Antibody Fv design against a helix-turn-helix protein

The target was a helix-turn-helix domain-containing protein from Nitrospirota.

Target sequence: MGTAPKSELMTVAETCRYLKITPRTLYRYLRSRQIPAFKLGKEWRFVRSDLEQWIRDRTRSAVSSSTE

Starting heavy chain (HC) and light chain (LC), each numbered sequentially: VH: QVQLVQSGAEVKKPGASVKVSCKASGYTRSNYYMHWVRQAPGQGLEWMGYIYSRNGDTKYNEKFKGKATMTSDTSASTAYMELSSLRSDDTAVYYCARVNFGRPGFAYWGQGTTVTVSS VL: DIVMTQSPSTLSASVGDRVTITCKASQSVDDYLAWYQQKPGKAPKLLISDASTLASGVPSRFSGSGSGTEFTLTISSLQPDDFATYFCQQSFEEPWTFGQGTKLEIK

Here is the predicted structure of the unmutated complex.
Amino acid sequence: MGTAPKSELMTVAETCRYLKITPRTLYRYLRSRQIPAFKLGKEWRFVRSDLEQWIRDRTRSAVSSSTE
Amino acid sequence: QVQLVQSGAEVKKPGASVKVSCKASGYTRSNYYMHWVRQAPGQGLEWMGYIYSRNGDTKYNEKFKGKATMTSDTSASTAYMELSSLRSDDTAVYYCARVNFGRPGFAYWGQGTTVTVSS
Amino acid sequence: DIVMTQSPSTLSASVGDRVTITCKASQSVDDYLAWYQQKPGKAPKLLISDASTLASGVPSRFSGSGSGTEFTLTISSLQPDDFATYFCQQSFEEPWTFGQGTKLEIK
Repeated sequence: MGTAPKSELMTVAETCRYLKITPRTLYRYLRSRQIPAFKLGKEWRFVRSDLEQWIRDRTRSAVSSSTE
Repeated sequence: QVQLVQSGAEVKKPGASVKVSCKASGYTRSNYYMHWVRQAPGQGLEWMGYIYSRNGDTKYNEKFKGKATMTSDTSASTAYMELSSLRSDDTAVYYCARVNFGRPGFAYWGQGTTVTVSS
Repeated sequence: DIVMTQSPSTLSASVGDRVTITCKASQSVDDYLAWYQQKPGKAPKLLISDASTLASGVPSRFSGSGSGTEFTLTISSLQPDDFATYFCQQSFEEPWTFGQGTKLEIK
């Protein structure tokens, strides 16, 4: 019944599963700094709440573009 | 939309320092990278690096390490770049810039801050 | 550092002309290539991202192509508002670097 608390800090693999994208697509976003992330050592890390807000902002932007 | 408003022009003597600010306004709640770009008079554009708003992590173009120090105040939606030990060849327009959400390229630019270093 | 080299450095053209500006990278940058327009006293304006994707609000007479090491920006029918300096920029590898610019002048 009980579930472990969701990690606020996410790896590349967790982020790919969350966004339902391939690692290739995620690394493309990372190279162009178009997704909120930071490095811990040499590895990319993502904050879940930042990703959730990024999704909302991106969705809002896409809707605005389509109303032309 | 996001607008970036920079502090005003500065005239400095060699050896002084200057701190340029860049305040974000408009609707955005996500953390972001604030990039800084230099343009010397009549010259091209140079990427100086960025600061990540959440934790203050920086990446500097090696050319500007020791010259530039980037900081941020997330509560004020403001990024700063300090230039130390100014020389005449630090005379340039300094821009802050941001990538649009989920799209590459600097879609948002500040109006630029002219820093003039003269003896 | 990846060196971005634009040609020509200066281009003279008339309203209505088709113009092409090229950008060559010293090593592959895949399609991590943007184009900017800059007018005197103004910040750069994004025209193209991902080598060929038109930025929002940019007229369709602008187009970009290329991948790897060679890229072009094309203006299909030059308008008076298009006289400016154009820069390419790679975001494949840090430090990100810009081309030296191409000044497009009226003739």

All structures and binding effects described here were computed, and none was measured.

Candidate 1 changed Y to A at HC position 52 and F to Y at LC position 92. It ranked lower than the starting design, which remained the baseline. HC Y52 had rested against target P36, A37 and F38 and hydrogen-bonded to the A37 backbone, while LC F92 had contacted target R31. No reliable pose emerged, but alanine probably could not cover the same patch as tyrosine.

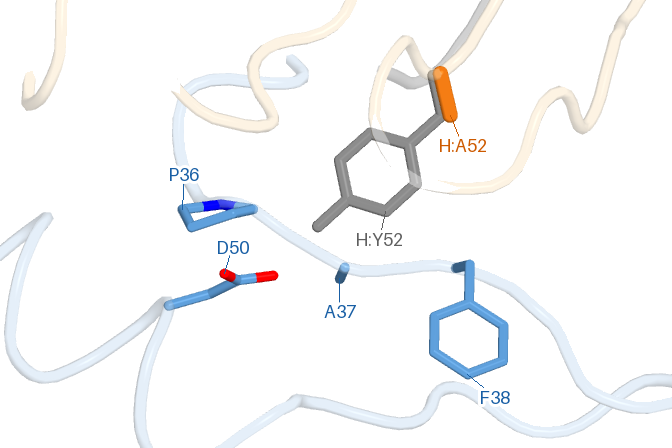
Y to A at HC position 52, overlaid on the baseline pose near target P36, A37, F38 and D50, with the old side chain gray, the new one orange and the target residues blue. Dashes in these pictures mark polar contacts in a single prediction; the text follows the consensus of the predictions, so the two can differ.

Candidate 2 combined N to V at HC position 55, Y to E at LC position 32 and F to K at LC position 92. Predicted affinity was about the same, so the baseline stayed. HC V55 settled against target F38 and LC E32 formed a salt bridge with target R31. However, LC K92 put a positive charge near that arginine, and HC N31 lost contact with target D50. Gains and losses may have cancelled.

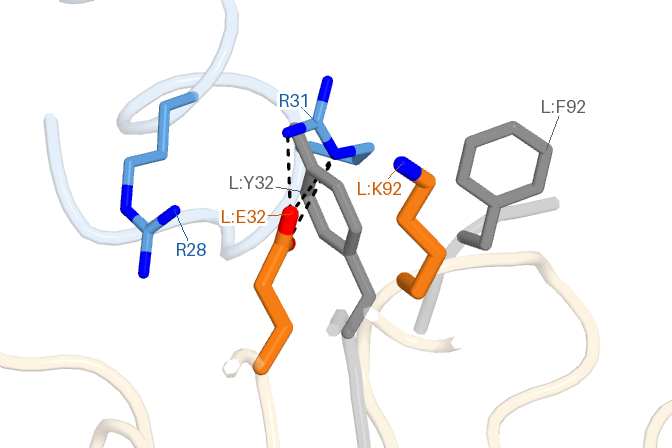
Y to E at LC position 32 and F to K at LC position 92, beside target R28 and R31.

Candidate 3, with Y to I at HC position 27 and F to T at LC position 92, was predicted to bind more weakly and was dropped. The original rings had lain against target R60 and R31, respectively. Smaller branched side chains may have covered these arginines less well, though the new pose was uncertain.

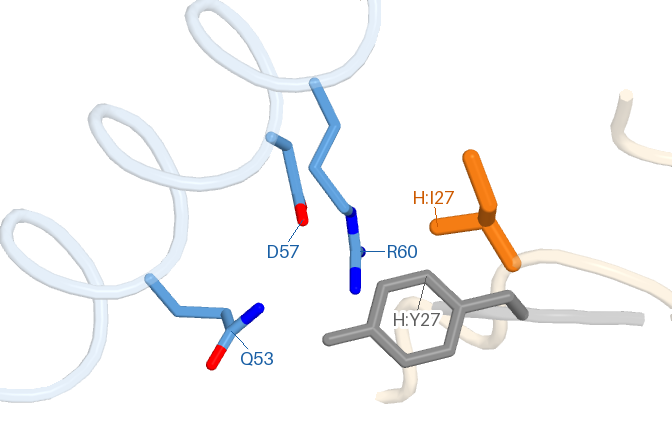
Y to I at HC position 27, near target Q53, D57 and R60.

Candidate 4 carried R to D at HC position 54 and F to W at LC position 92. The predicted effect was negative, and neither mutation was kept. HC R54 had touched target V47 and formed a salt bridge with target D50, which an aspartate would probably repel. Without a dependable pose, the tryptophan's fit at target R31 was unknown.

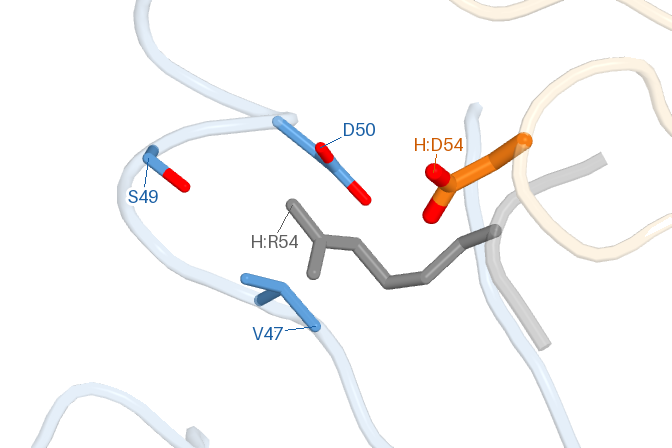
R to D at HC position 54, near target V47, S49 and D50.

Candidate 5 changed R to L at HC position 103 and W to K at LC position 96. It ranked lower and was set aside. The backbone hydrogen bond from HC 103 to target Q34 disappeared. LC W96 had covered target S32 and R33, whereas lysine only grazed target R31 and probably suited this positive surface poorly.

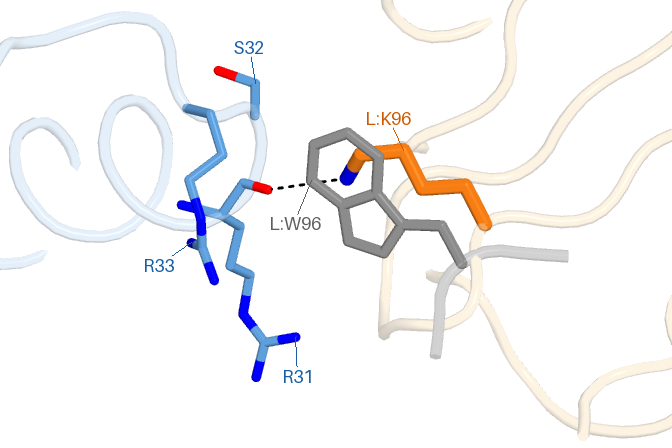
W to K at LC position 96, with target R31, S32 and R33.

Candidate 6 paired G to I at HC position 102 with S to D at LC position 91. It was predicted to bind more tightly and became the baseline. Both original residues had made only marginal contact. HC I102 now reached target S61 and A62 and made a backbone hydrogen bond to target Q34, as did HC F101, while HC R103 lost its own. LC D91 formed a salt bridge with target R28 as LC D31 gave one up. Added nonpolar contact and a well-placed charge could both have helped.

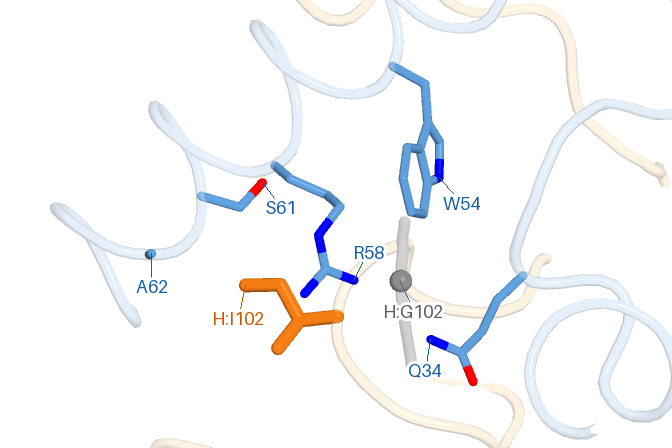
G to I at HC position 102, among target Q34, W54, R58, S61 and A62.

Candidate 7 introduced Y to F at HC position 33, R to Y at HC position 103 and Y to D at LC position 32. Predicted affinity was higher, and all three were carried forward. Where LC Y32 had simply leaned on target R28 and R31, aspartate formed salt bridges with both, a plausible source of the gain. HC F33 stayed against target R33 but lacked the hydroxyl that had bonded to target A37. HC 103 remained peripheral, and LC F92 lost its hold on target R31.

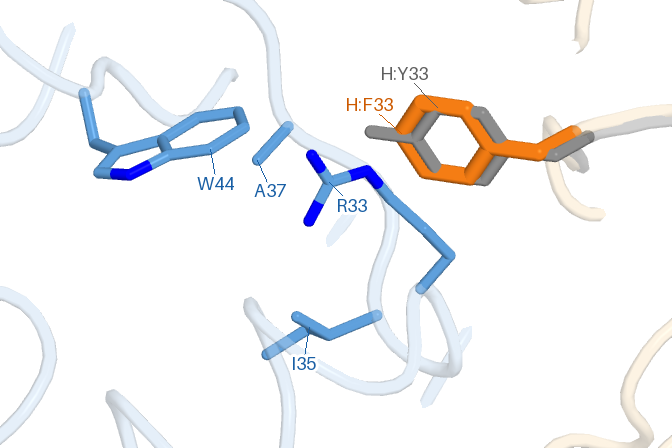
Y to F at HC position 33, near target R33, I35, A37 and W44.

Candidate 8 combined N to L at HC position 31 with F to Y at both HC position 101 and LC position 92. It was expected to be a much weaker binder and was discarded. HC L31 touched target D50 and Q53 but could not keep asparagine's hydrogen bond to D50, and neighbouring HC T28, R29 and S30 lost hydrogen bonds too. HC Y101 lost the backbone bond to target Q34, while LC 92 stayed marginal. Disruption of this polar network was a likely cause.

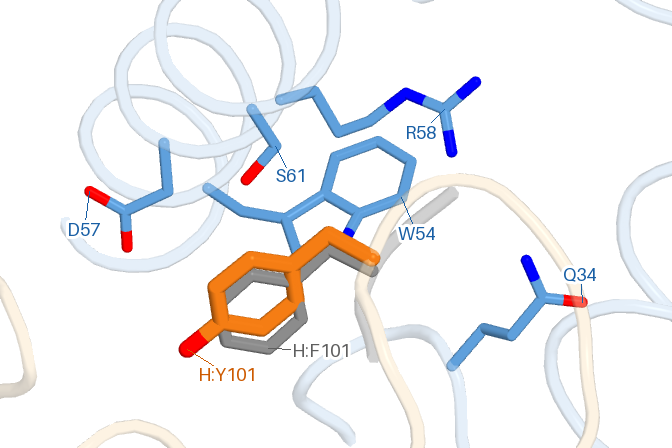
F to Y at HC position 101, near target Q34, W54, D57 and R58.

Candidate 9, with N to G at HC position 100 and D to E at LC position 30, ranked higher and became the baseline. Neither position made substantial contact before or after, so direct contacts did not explain the gain. HC F101 gained packing against target R58 and S61, suggesting that the adjacent glycine may have let the loop settle.

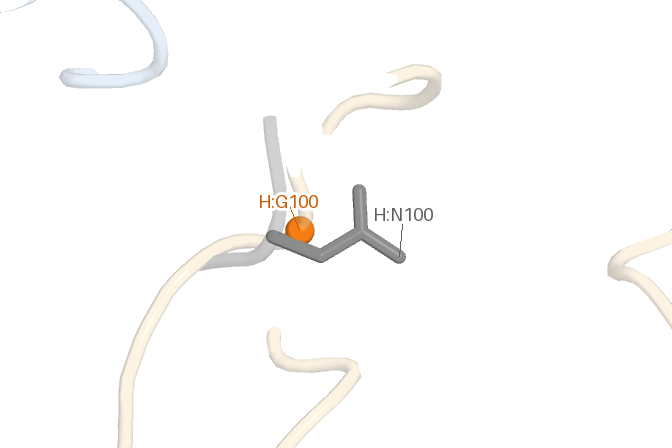
N to G at HC position 100, with no target residue close enough to draw.

Candidate 10 changed Y to H at HC position 52 and F to I at HC position 101. Predicted affinity was far lower, and the baseline stood. HC H52 kept the hydrogen bond to target A37 but lost the packing across target P36, A37 and F38. HC I101 lost target Q34 and S61. Both smaller side chains probably filled their sites less completely.

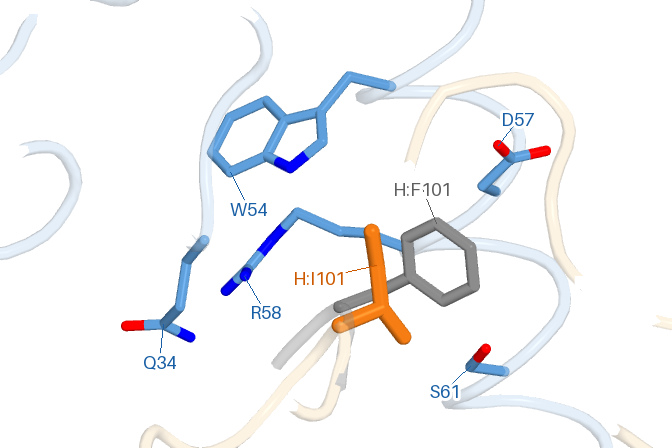
F to I at HC position 101, with target Q34, W54, D57, R58 and S61.

Candidate 11 carried N to M at HC position 31 and F to W at HC position 33. It was predicted to bind more weakly and was not kept. HC W33 added a hydrogen bond to the target I35 backbone, but HC M31 lost the one to target D50, and HC T28 and S30 lost bonds to target D57. These losses apparently outweighed the addition.

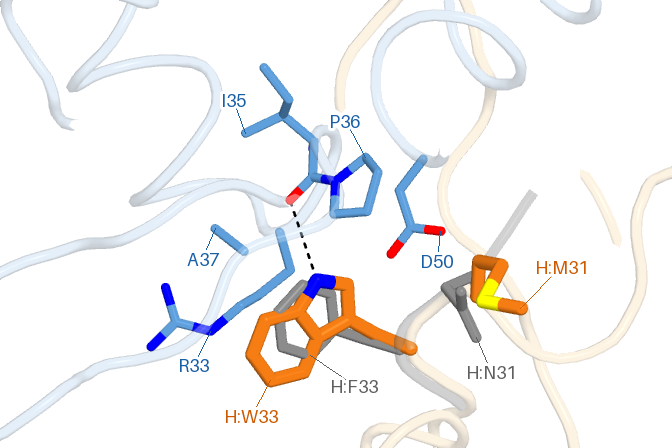
N to M at HC position 31 and F to W at HC position 33, near target R33, I35 and D50.

Candidate 12 paired Y to H at HC position 50 with F to Y at HC position 101. Its rank was essentially unchanged, and the baseline was retained. HC H50 reproduced tyrosine's packing and hydrogen bond with target R33, and HC Y101 preserved phenylalanine's contacts. This suggested that HC Y101 alone did not explain candidate 8.

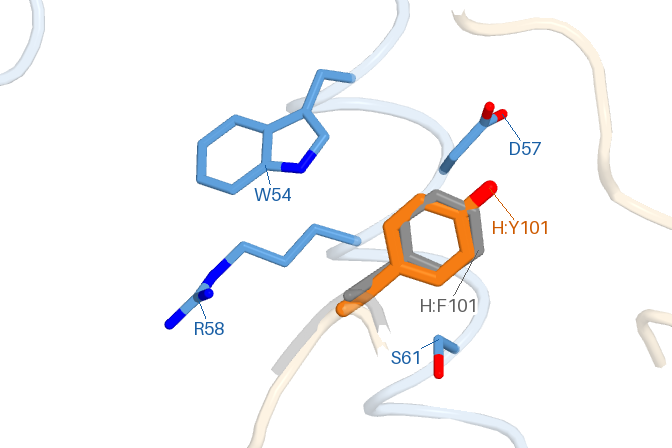
F to Y at HC position 101, beside target W54, D57, R58 and S61.

Candidate 13 introduced R to H at HC position 54, Y to W at HC position 103 and E to F at LC position 94. The predicted effect was strongly negative, and none was adopted. HC H54 lost the salt bridge to target D50, and LC F94 lay against target R33 without pairing with its charge. HC 103 remained peripheral, leaving the lost charge pairs as the likelier explanation.

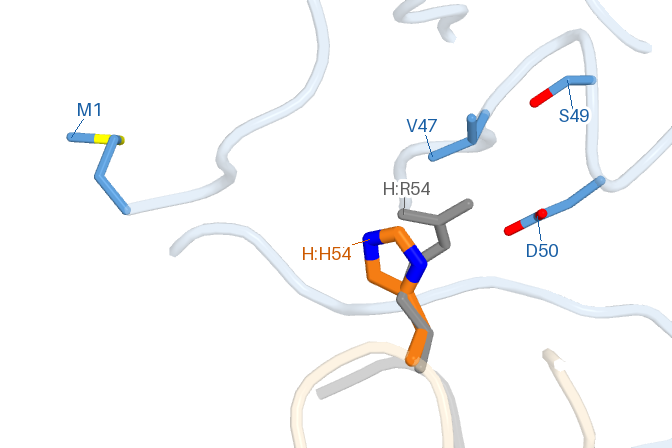
R to H at HC position 54, near target V47, S49 and D50.

Candidate 14 changed T to R at HC position 28, R to L at HC position 29 and F to R at HC position 101. It ranked far lower and was dropped. HC T28 had hydrogen-bonded to target D57, HC R29 had touched target Q53, and HC F101 had nestled among target W54, D57, R58 and S61. The complex could not be modelled reliably, but replacing that ring with a positive charge near target R58 was plausibly costly.

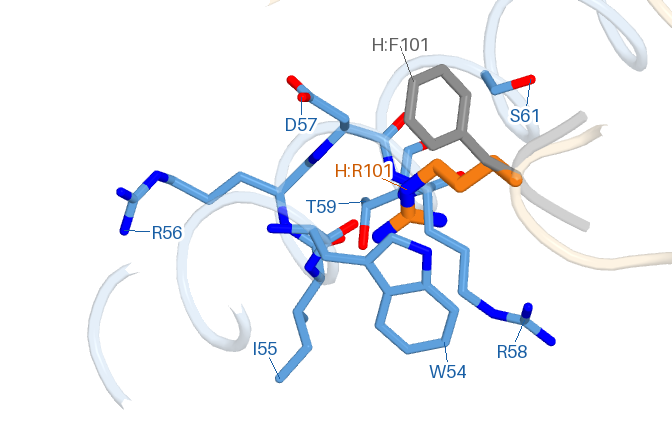
F to R at HC position 101, overlaid on the baseline pose near target W54, D57, R58 and S61.

Candidate 15, with F to Y at HC position 33 and V to I at HC position 99, was expected to be a weaker binder and was set aside. HC Y33 regained its hydrogen bond to target A37, and HC I99 touched target Q34 as valine had. The contacts did not account for the decline.

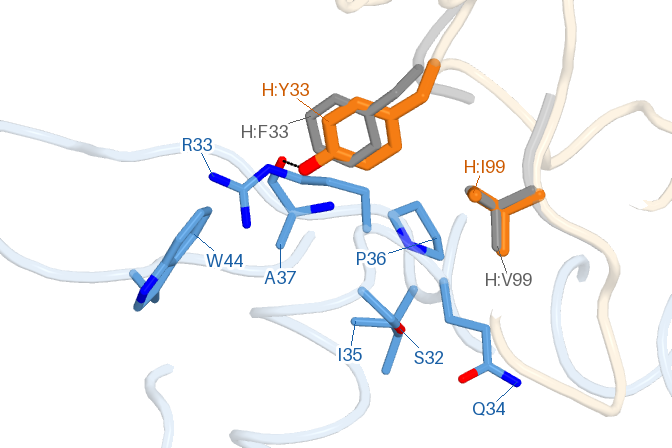
F to Y at HC position 33 and V to I at HC position 99, near target R33, Q34 and A37.

Candidate 16 combined D to Y at LC position 50 and E to Y at LC position 94. Predicted affinity was much lower, so the baseline stayed. The acids had formed salt bridges with target R28 and R33, respectively. No trustworthy pose was obtained, but losing both charges probably mattered.

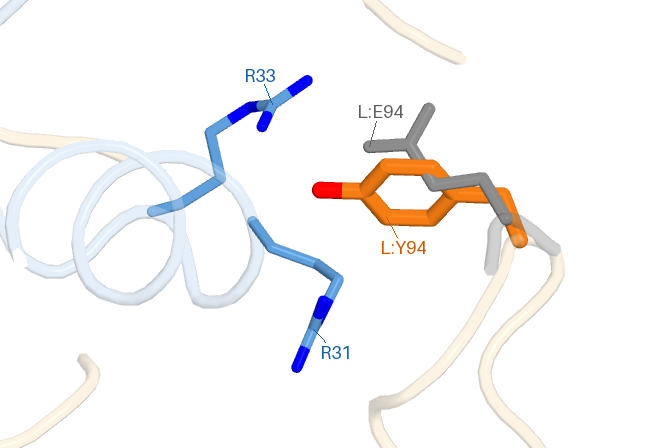
E to Y at LC position 94, beside target R31 and R33.

Candidate 9 was the best design overall and ranked far higher than the start. It had acquired HC F33, G100, I102 and Y103, together with LC E30, D32 and D91.

Final sequences: VH: QVQLVQSGAEVKKPGASVKVSCKASGYTRSNYFMHWVRQAPGQGLEWMGYIYSRNGDTKYNEKFKGKATMTSDTSASTAYMELSSLRSDDTAVYYCARVGFIYPGFAYWGQGTTVTVSS VL: DIVMTQSPSTLSASVGDRVTITCKASQSVEDDLAWYQQKPGKAPKLLISDASTLASGVPSRFSGSGSGTEFTLTISSLQPDDFATYFCQQDFEEPWTFGQGTKLEIK

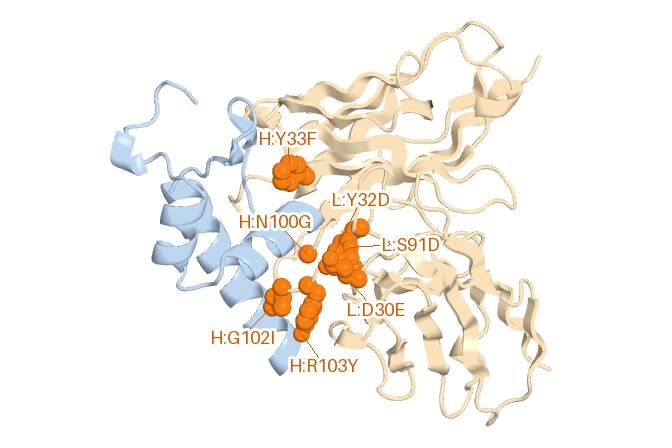
The whole final complex, with the target pale blue, the binder pale orange and side chains that differ from the start as orange spheres.

The predictions favored an acidic LC surface facing the target's arginines: LC D32, D50 and D91 at target R28, LC D32 also at target R31, and LC E94 at target R33. They favored aromatic packing from HC Y52 across target P36 to F38, from LC W96 at target S32 and R33, and from phenylalanine or tyrosine at HC 101 against the target W54 helix, flanked by flexible HC G100 and nonpolar HC I102. Opposite target D50, they favored positive HC R54 and polar HC N31.

The predictions disfavored removing those charge pairs, shrinking the rings at HC 27 and 52, replacing the rings at HC 101 or LC 96 with nonaromatic side chains, and making HC 31 nonpolar. Because mutations were always made together, each preference for a single position remained an inference.